Biochemist: The target is a C2 domain-containing protein from Bilateria: MGDICFSLRYVPTTGKLTVNILEAKNLKKMDVGGLSDPYVKLSLMLGGKRIKKKKTTIKKCTLNPYYNESFAFEIPFEHIQKVTLIVTVVDYDRIGTSEAIGRVVLGCSAQGAGLRHWSDMLANPRRPIAQWHTLQEMPEKG

The starting nanobody, numbered sequentially, is: QVQLVESGGGLVQAGGSLRLSCAASGSLARFNFVGWYRQAPGKQRELVAAIILQVATDYADSVKGRFTLSRDNAKNTVYLQMNSLKPEDTAVYYCNVQNSLSYWGQGTQVTVSS

The two are predicted to dock like this:
Amino acid sequence: MGDICFSLRYVPTTGKLTVNILEAKNLKKMDVGGLSDPYVKLSLMLGGKRIKKKKTTIKKCTLNPYYNESFAFEIPFEHIQKVTLIVTVVDYDRIGTSEAIGRVVLGCSAQGAGLRHWSDMLANPRRPIAQWHTLQEMPEKG
Amino acid sequence: QVQLVESGGGLVQAGGSLRLSCAASGSLARFNFVGWYRQAPGKQRELVAAIILQVATDYADSVKGRFTLSRDNAKNTVYLQMNSLKPEDTAVYYCNVQNSLSYWGQGTQVTVSS
């Protein structure tokens, strides 16, 4: 599926979560041309609903996009243990339907690297913590 | 369930000091977050200082270097030492602990006169 690198920083006293989407690599080819136009979608979930969405720019014709784009969310500390952050790499398709390549799920209810990265962020207030993640398959749309 | 009782508030002159205490009816070690909020009249409640995941301590920028958060797990008590107090520190201070649920004390008034 590919890998993505991003940093997380949380300031508990202001509720500012900063996500810096750095880069992705070895993205899965989604069509016959062997090239993708990837962008990254950030979805902040609370109580099963998406409460905020942010997107990077689109990088044309690459399976190894470089972004270095930062996004801020306001999440009071009483909610930080309940939110889920979903980072999705999407192949933009000007003609047809854009398709998700894969995703990473972060939060206190996540598992594996997603839980570890979120926990490291919380244990290191105000410090950006960067980590590589392997993209996971999208769940079936219910 | 846990009960929290704050004490140590009061009236103090600017530049003075106060020490707030929060006694818990149960073990503080069970909570991911232990700390203090404050609420001044007409303002939203704000986080002042916290121990996070039992390992990290963080402070609001407005109190760094002046306030010190500490705890005594044997006594199930958290303390906020407030030095160099300013009139803008005037607020009701609330002790708070969190795991899957959030628990609050009744608050203690701190008034700093100029």

Structural biologist: All structures and binding outcomes here are computational estimates, and none has been measured.

Biochemist: The first step is F33P + L53W. The nanobody's F33, in CDR1, rests on target F77, and its L53, in CDR2, on target L122. What happens?

Structural biologist: A predicted loss, with no reliable binding pose. Proline may distort CDR1, or tryptophan may be too bulky.

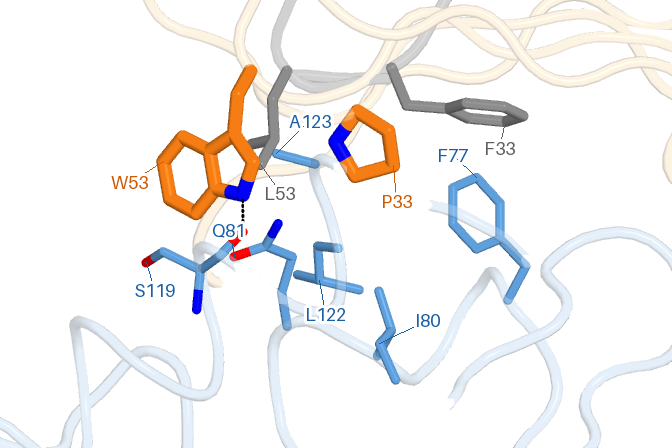
F33P + L53W near target F77, Q81 and L122, with old side chains gray, new ones orange and target residues blue. In every panel, a dashed line is a polar contact in that particular model; a bond that most other predictions lack is treated as absent in the text.

Biochemist: And F33M + Y59T? Besides F33's contact, CDR2's Y59 hydrogen-bonds through its backbone to target R126.

Structural biologist: This is expected to hurt, and the pose is uncertain. Threonine can still make a backbone bond, so losing F33's ring may matter more.

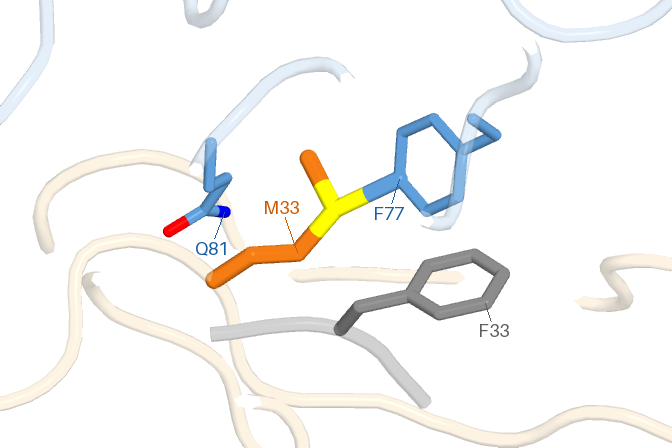
F33M beside target F77 and Q81.

Biochemist: What about I52L + A56S in CDR2? I52 touches target P12, F77 and L122; A56 touches target A123 and P125.

Structural biologist: The predicted effect is negative, without a dependable pose. Serine's hydroxyl may suit those nonpolar neighbors poorly, though either edit could be responsible.

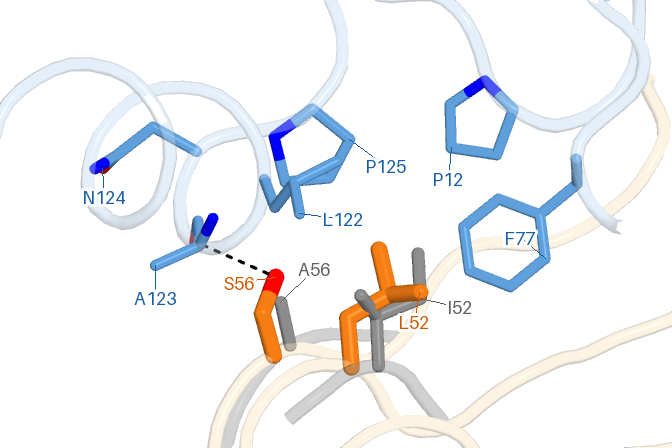
I52L + A56S among target P12, F77, L122, A123 and P125.

Biochemist: Now I52L + S102E, where CDR3's S102 has no stable target contact?

Structural biologist: A predicted gain, making this the parent. L52 keeps the same three hydrophobic partners, and E102 grazes target E78. Neither edit earns separate credit, but serine now looks the likelier problem in the previous step.

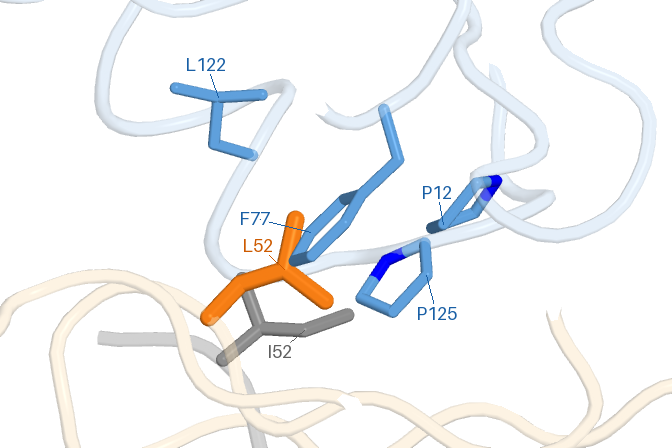
I52L with target P12, F77, L122 and P125.

Biochemist: Next, V34F + Q54L. CDR1's V34 only brushes target F77, and CDR2's Q54 makes no lasting contact.

Structural biologist: The pair is predicted to improve binding and becomes the parent. Neither residue gains contacts, so the effect may be indirect. Nanobody D58 adds a hydrogen bond to target T13 and E102 a salt bridge to target K82, while nanobody N99 loses its backbone bond to target Q81.

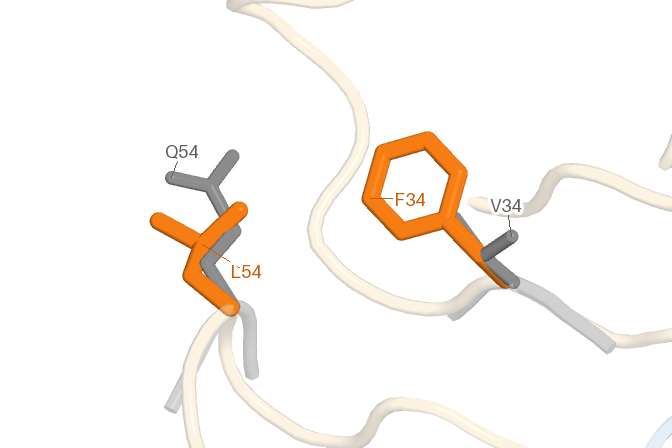
V34F + Q54L, with no target residue close enough to draw.

Biochemist: L52V + Q98Y? L52 sits against target P12, F77 and L122, while CDR3's Q98 skims target F77, E78 and Q81.

Structural biologist: A large predicted loss, with no convincing pose. Valine may underfill the hydrophobic patch, or tyrosine may crowd the interface.

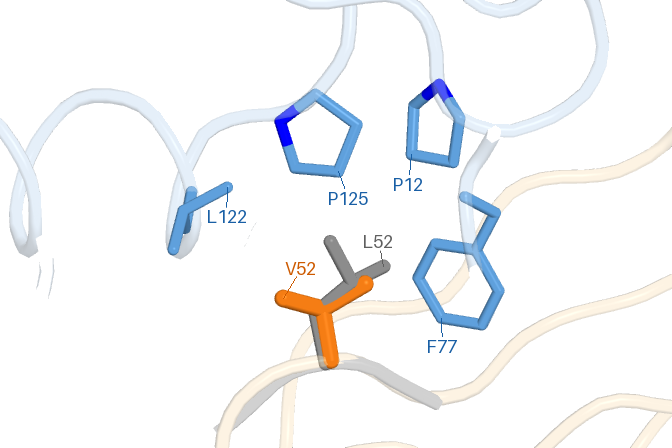
L52V facing target P12, F77, L122 and P125.

Biochemist: How about G35V + A50L? CDR1's G35 lightly touches target F77, and CDR2's A50 packs against it.

Structural biologist: They are expected to hurt badly, and no trustworthy pose emerges. Both add bulk where F77 probably needs room.

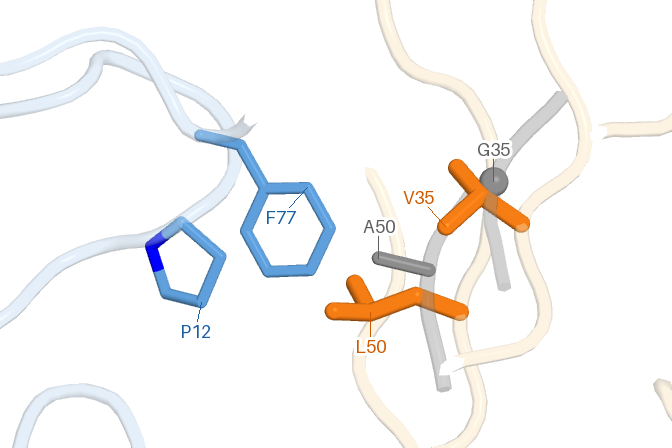
G35V + A50L near target P12 and F77.

Biochemist: And G35Q + T57N, where CDR2's T57 just reaches target P125?

Structural biologist: The predicted effect is strongly negative, again without a reliable pose. Glutamine, like valine, may not fit at 35, though T57N could contribute.

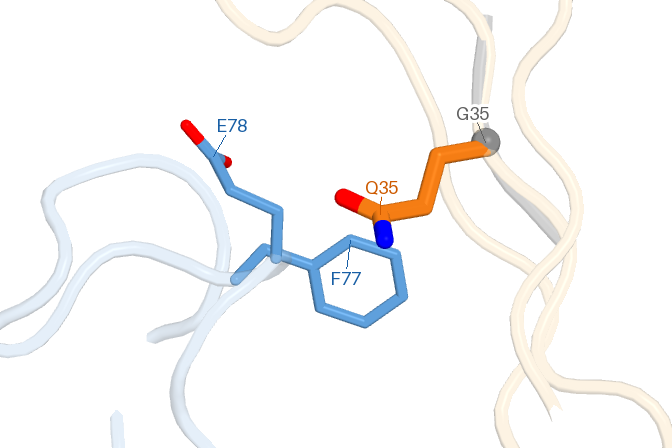
G35Q overlaid on the parent's pose, with target F77 and E78.

Biochemist: What of F33L + F34W? In the parent, F33 contacts target F77, I80, Q81 and L122, whereas F34 grazes F77.

Structural biologist: That is predicted to impair binding. L33 keeps only F77 and Q81, W34 remains marginal, and nanobody D61 loses its salt bridge to target R126. Leucine seems to cover less of the patch than phenylalanine.

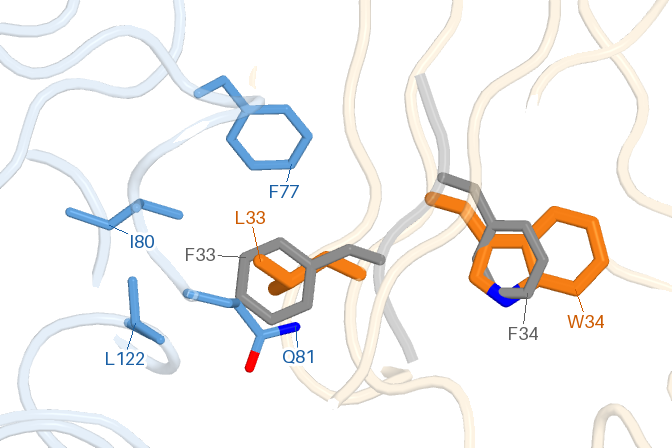
F33L + F34W with target F77, I80, Q81 and L122.

Biochemist: Then G35N + S100A? G35 borders target F77, and CDR3's S100 brushes target K82.

Structural biologist: A large predicted loss, with the pose unresolved. Every replacement of G35 fares badly, suggesting tight space, but each comes with a second edit.

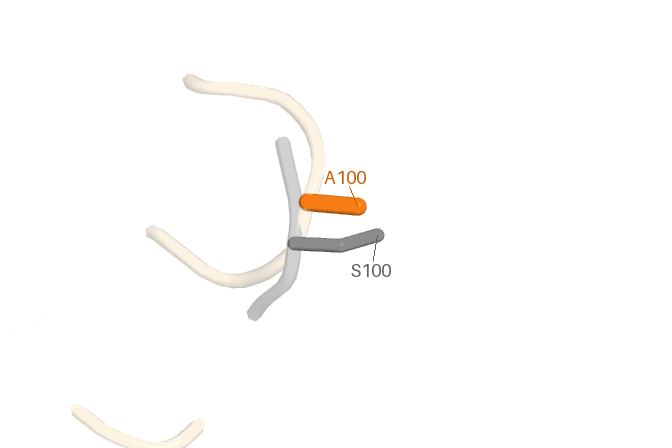
S100A overlaid on the parent's pose, with no target residue close enough to draw.

Biochemist: Consider D58Y + N96D. CDR2's D58 packs against target P12, P125 and R126, hydrogen-bonds to T13's backbone and side chain, and salt-bridges R126. CDR3's N96 skims target F77.

Structural biologist: These are predicted to impair binding severely, leaving no credible pose. Tyrosine cannot supply the salt bridge and probably disrupts the hydrogen bonds, while D96 may put charge beside a hydrophobic ring.

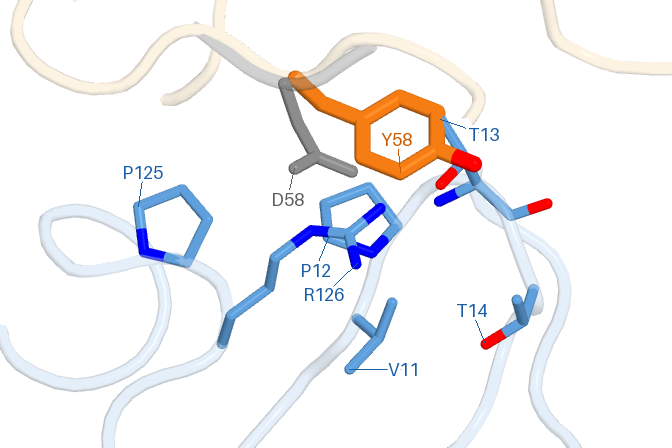
D58Y overlaid on the parent's pose, with target P12, T13, P125 and R126.

Biochemist: What if F34W + S100A come together? The old residues only graze target F77 and K82, respectively.

Structural biologist: The predicted loss is large. Both light contacts persist, so the contacts don't explain it.

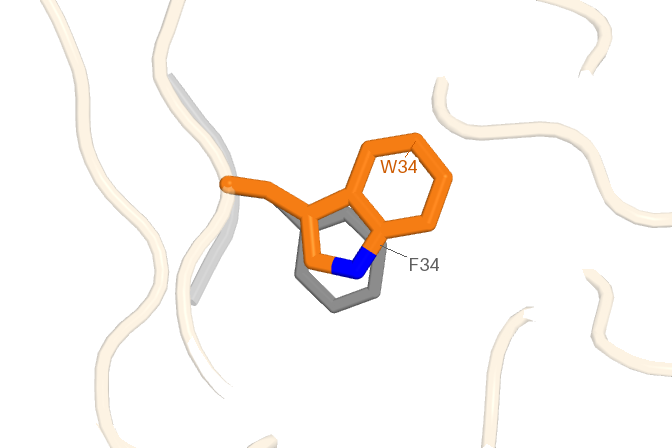
F34W, with no target residue close enough to draw.

Biochemist: And L52I + E102I? L52 lies on target P12, F77 and L122, and E102 pairs with target K82.

Structural biologist: This is expected to hurt. I52 retains all three partners, and I102 packs against target E78 and K82 but cannot form a salt bridge. The missing charge is a plausible cause, although position 52 changes too.

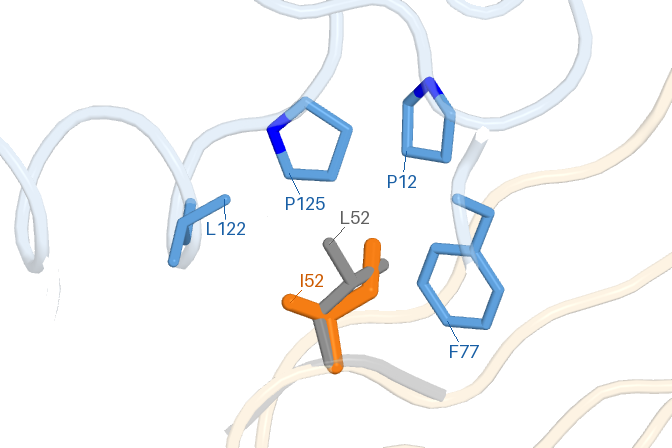
L52I against target P12, F77, L122 and P125.

Biochemist: Now R30G + I51M. CDR1's R30 has no persistent target contact, and CDR2's I51 brushes target F77.

Structural biologist: The predicted effect is positive, and this becomes the parent. G30 and M51 make no new contacts, but nanobody V55 now meets target A123, while F33 loses target I80. A shift in the loops might explain it.

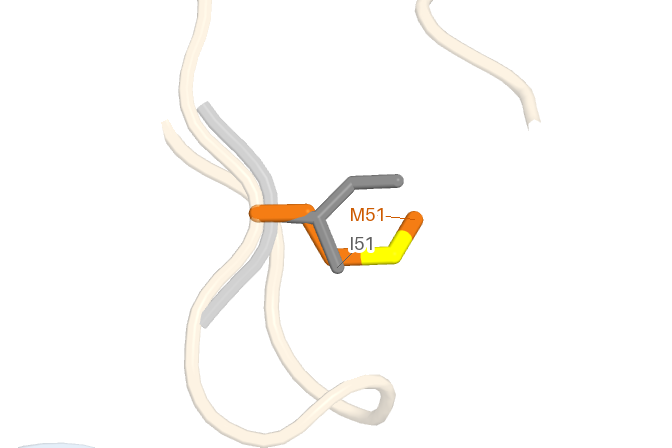
I51M, with no target residue close enough to draw.

Biochemist: M51T + L52F? M51 skims target F77, while L52 spans P12, F77 and L122.

Structural biologist: They are expected to hurt considerably. T51 still skims F77, but F52 holds only L122. Nanobody L47 loses target P12, and L53 loses target S119 and L122, although F33 regains I80 and N99 its bond to Q81. The larger ring may push CDR2 out of place.

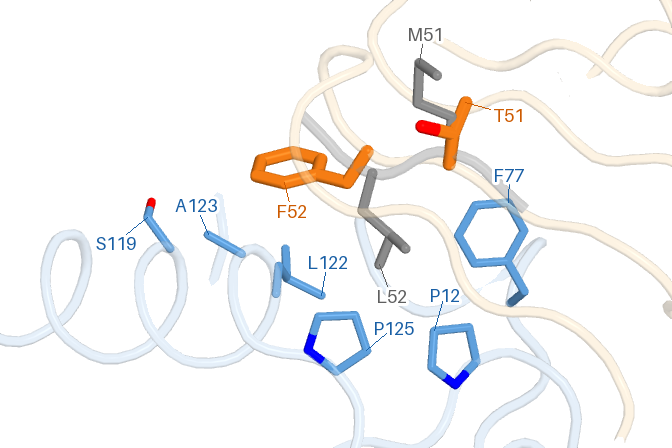
M51T + L52F with target P12, F77, S119 and L122.

Biochemist: What about L52P + A56V, with L52 on that same patch and A56 against target A123 and P125?

Structural biologist: A large predicted loss. P52 keeps all three partners, while V56 loses A123. Proline may strain the loop, or valine may be too big for alanine's spot.

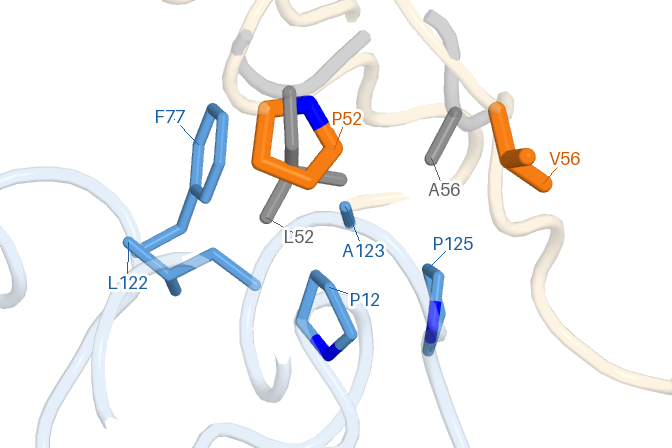
L52P + A56V among target P12, F77, L122, A123 and P125.

Biochemist: And A50Y + L52Q? Both old residues rest on target F77, and L52 also on P12 and L122.

Structural biologist: Binding is predicted to suffer greatly, with no dependable pose. Tyrosine probably crowds F77, and glutamine brings a polar amide into a hydrophobic patch.

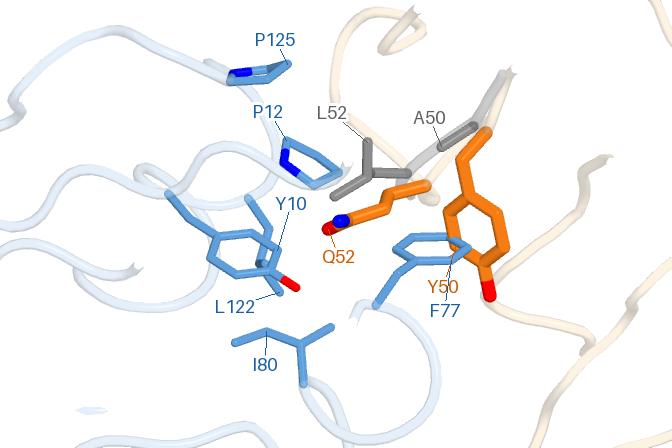
A50Y + L52Q overlaid on the parent's pose, with target P12, F77 and L122.

Biochemist: Which design comes out best?

Structural biologist: The one carrying R30G + V34F + I51M + I52L + Q54L + S102E. Its predicted gain over the start is large, and its modelled interface is moderately confident.

Its sequence is: QVQLVESGGGLVQAGGSLRLSCAASGSLAGFNFFGWYRQAPGKQRELVAAMLLLVATDYADSVKGRFTLSRDNAKNTVYLQMNSLKPEDTAVYYCNVQNSLEYWGQGTQVTVSS

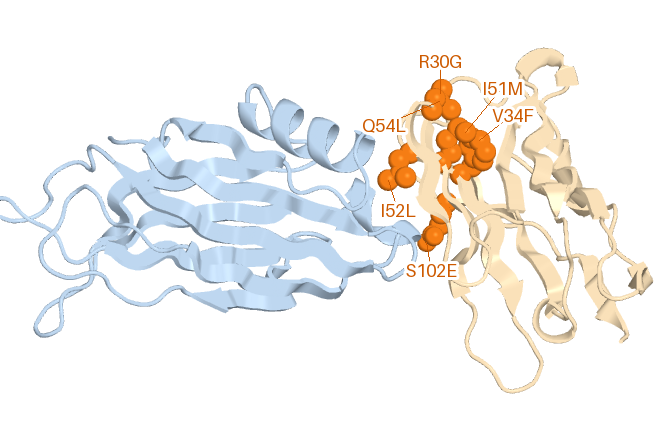
The final complex, with target pale blue, nanobody pale orange and side chains that differ from the start as orange spheres.

Biochemist: So what does this target want from a binder?

Structural biologist: The predictions favor closely fitting hydrophobic cover for target P12, F77 and L122: an aromatic ring at nanobody position 33 and leucine at 52, supported by L47 and L53. Small residues seem preferred at G35 and A50 beside target F77, and at A56 against target A123 and P125.

Around that core, they favor complementary polar groups. Nanobody D58 bonds to target T13 and, with D61, pairs with R126. Nanobody E102 pairs with target K82, framework Y37 and R45 engage target E78, and Q98 hydrogen-bonds to target Q81.

They argue against extra bulk at 35, 50 and 56, proline at 33 or 52, smaller, aromatic or polar replacements for L52, and removing the acids at 58 and 102. Since every step pairs two edits, these single-position preferences remain inferences.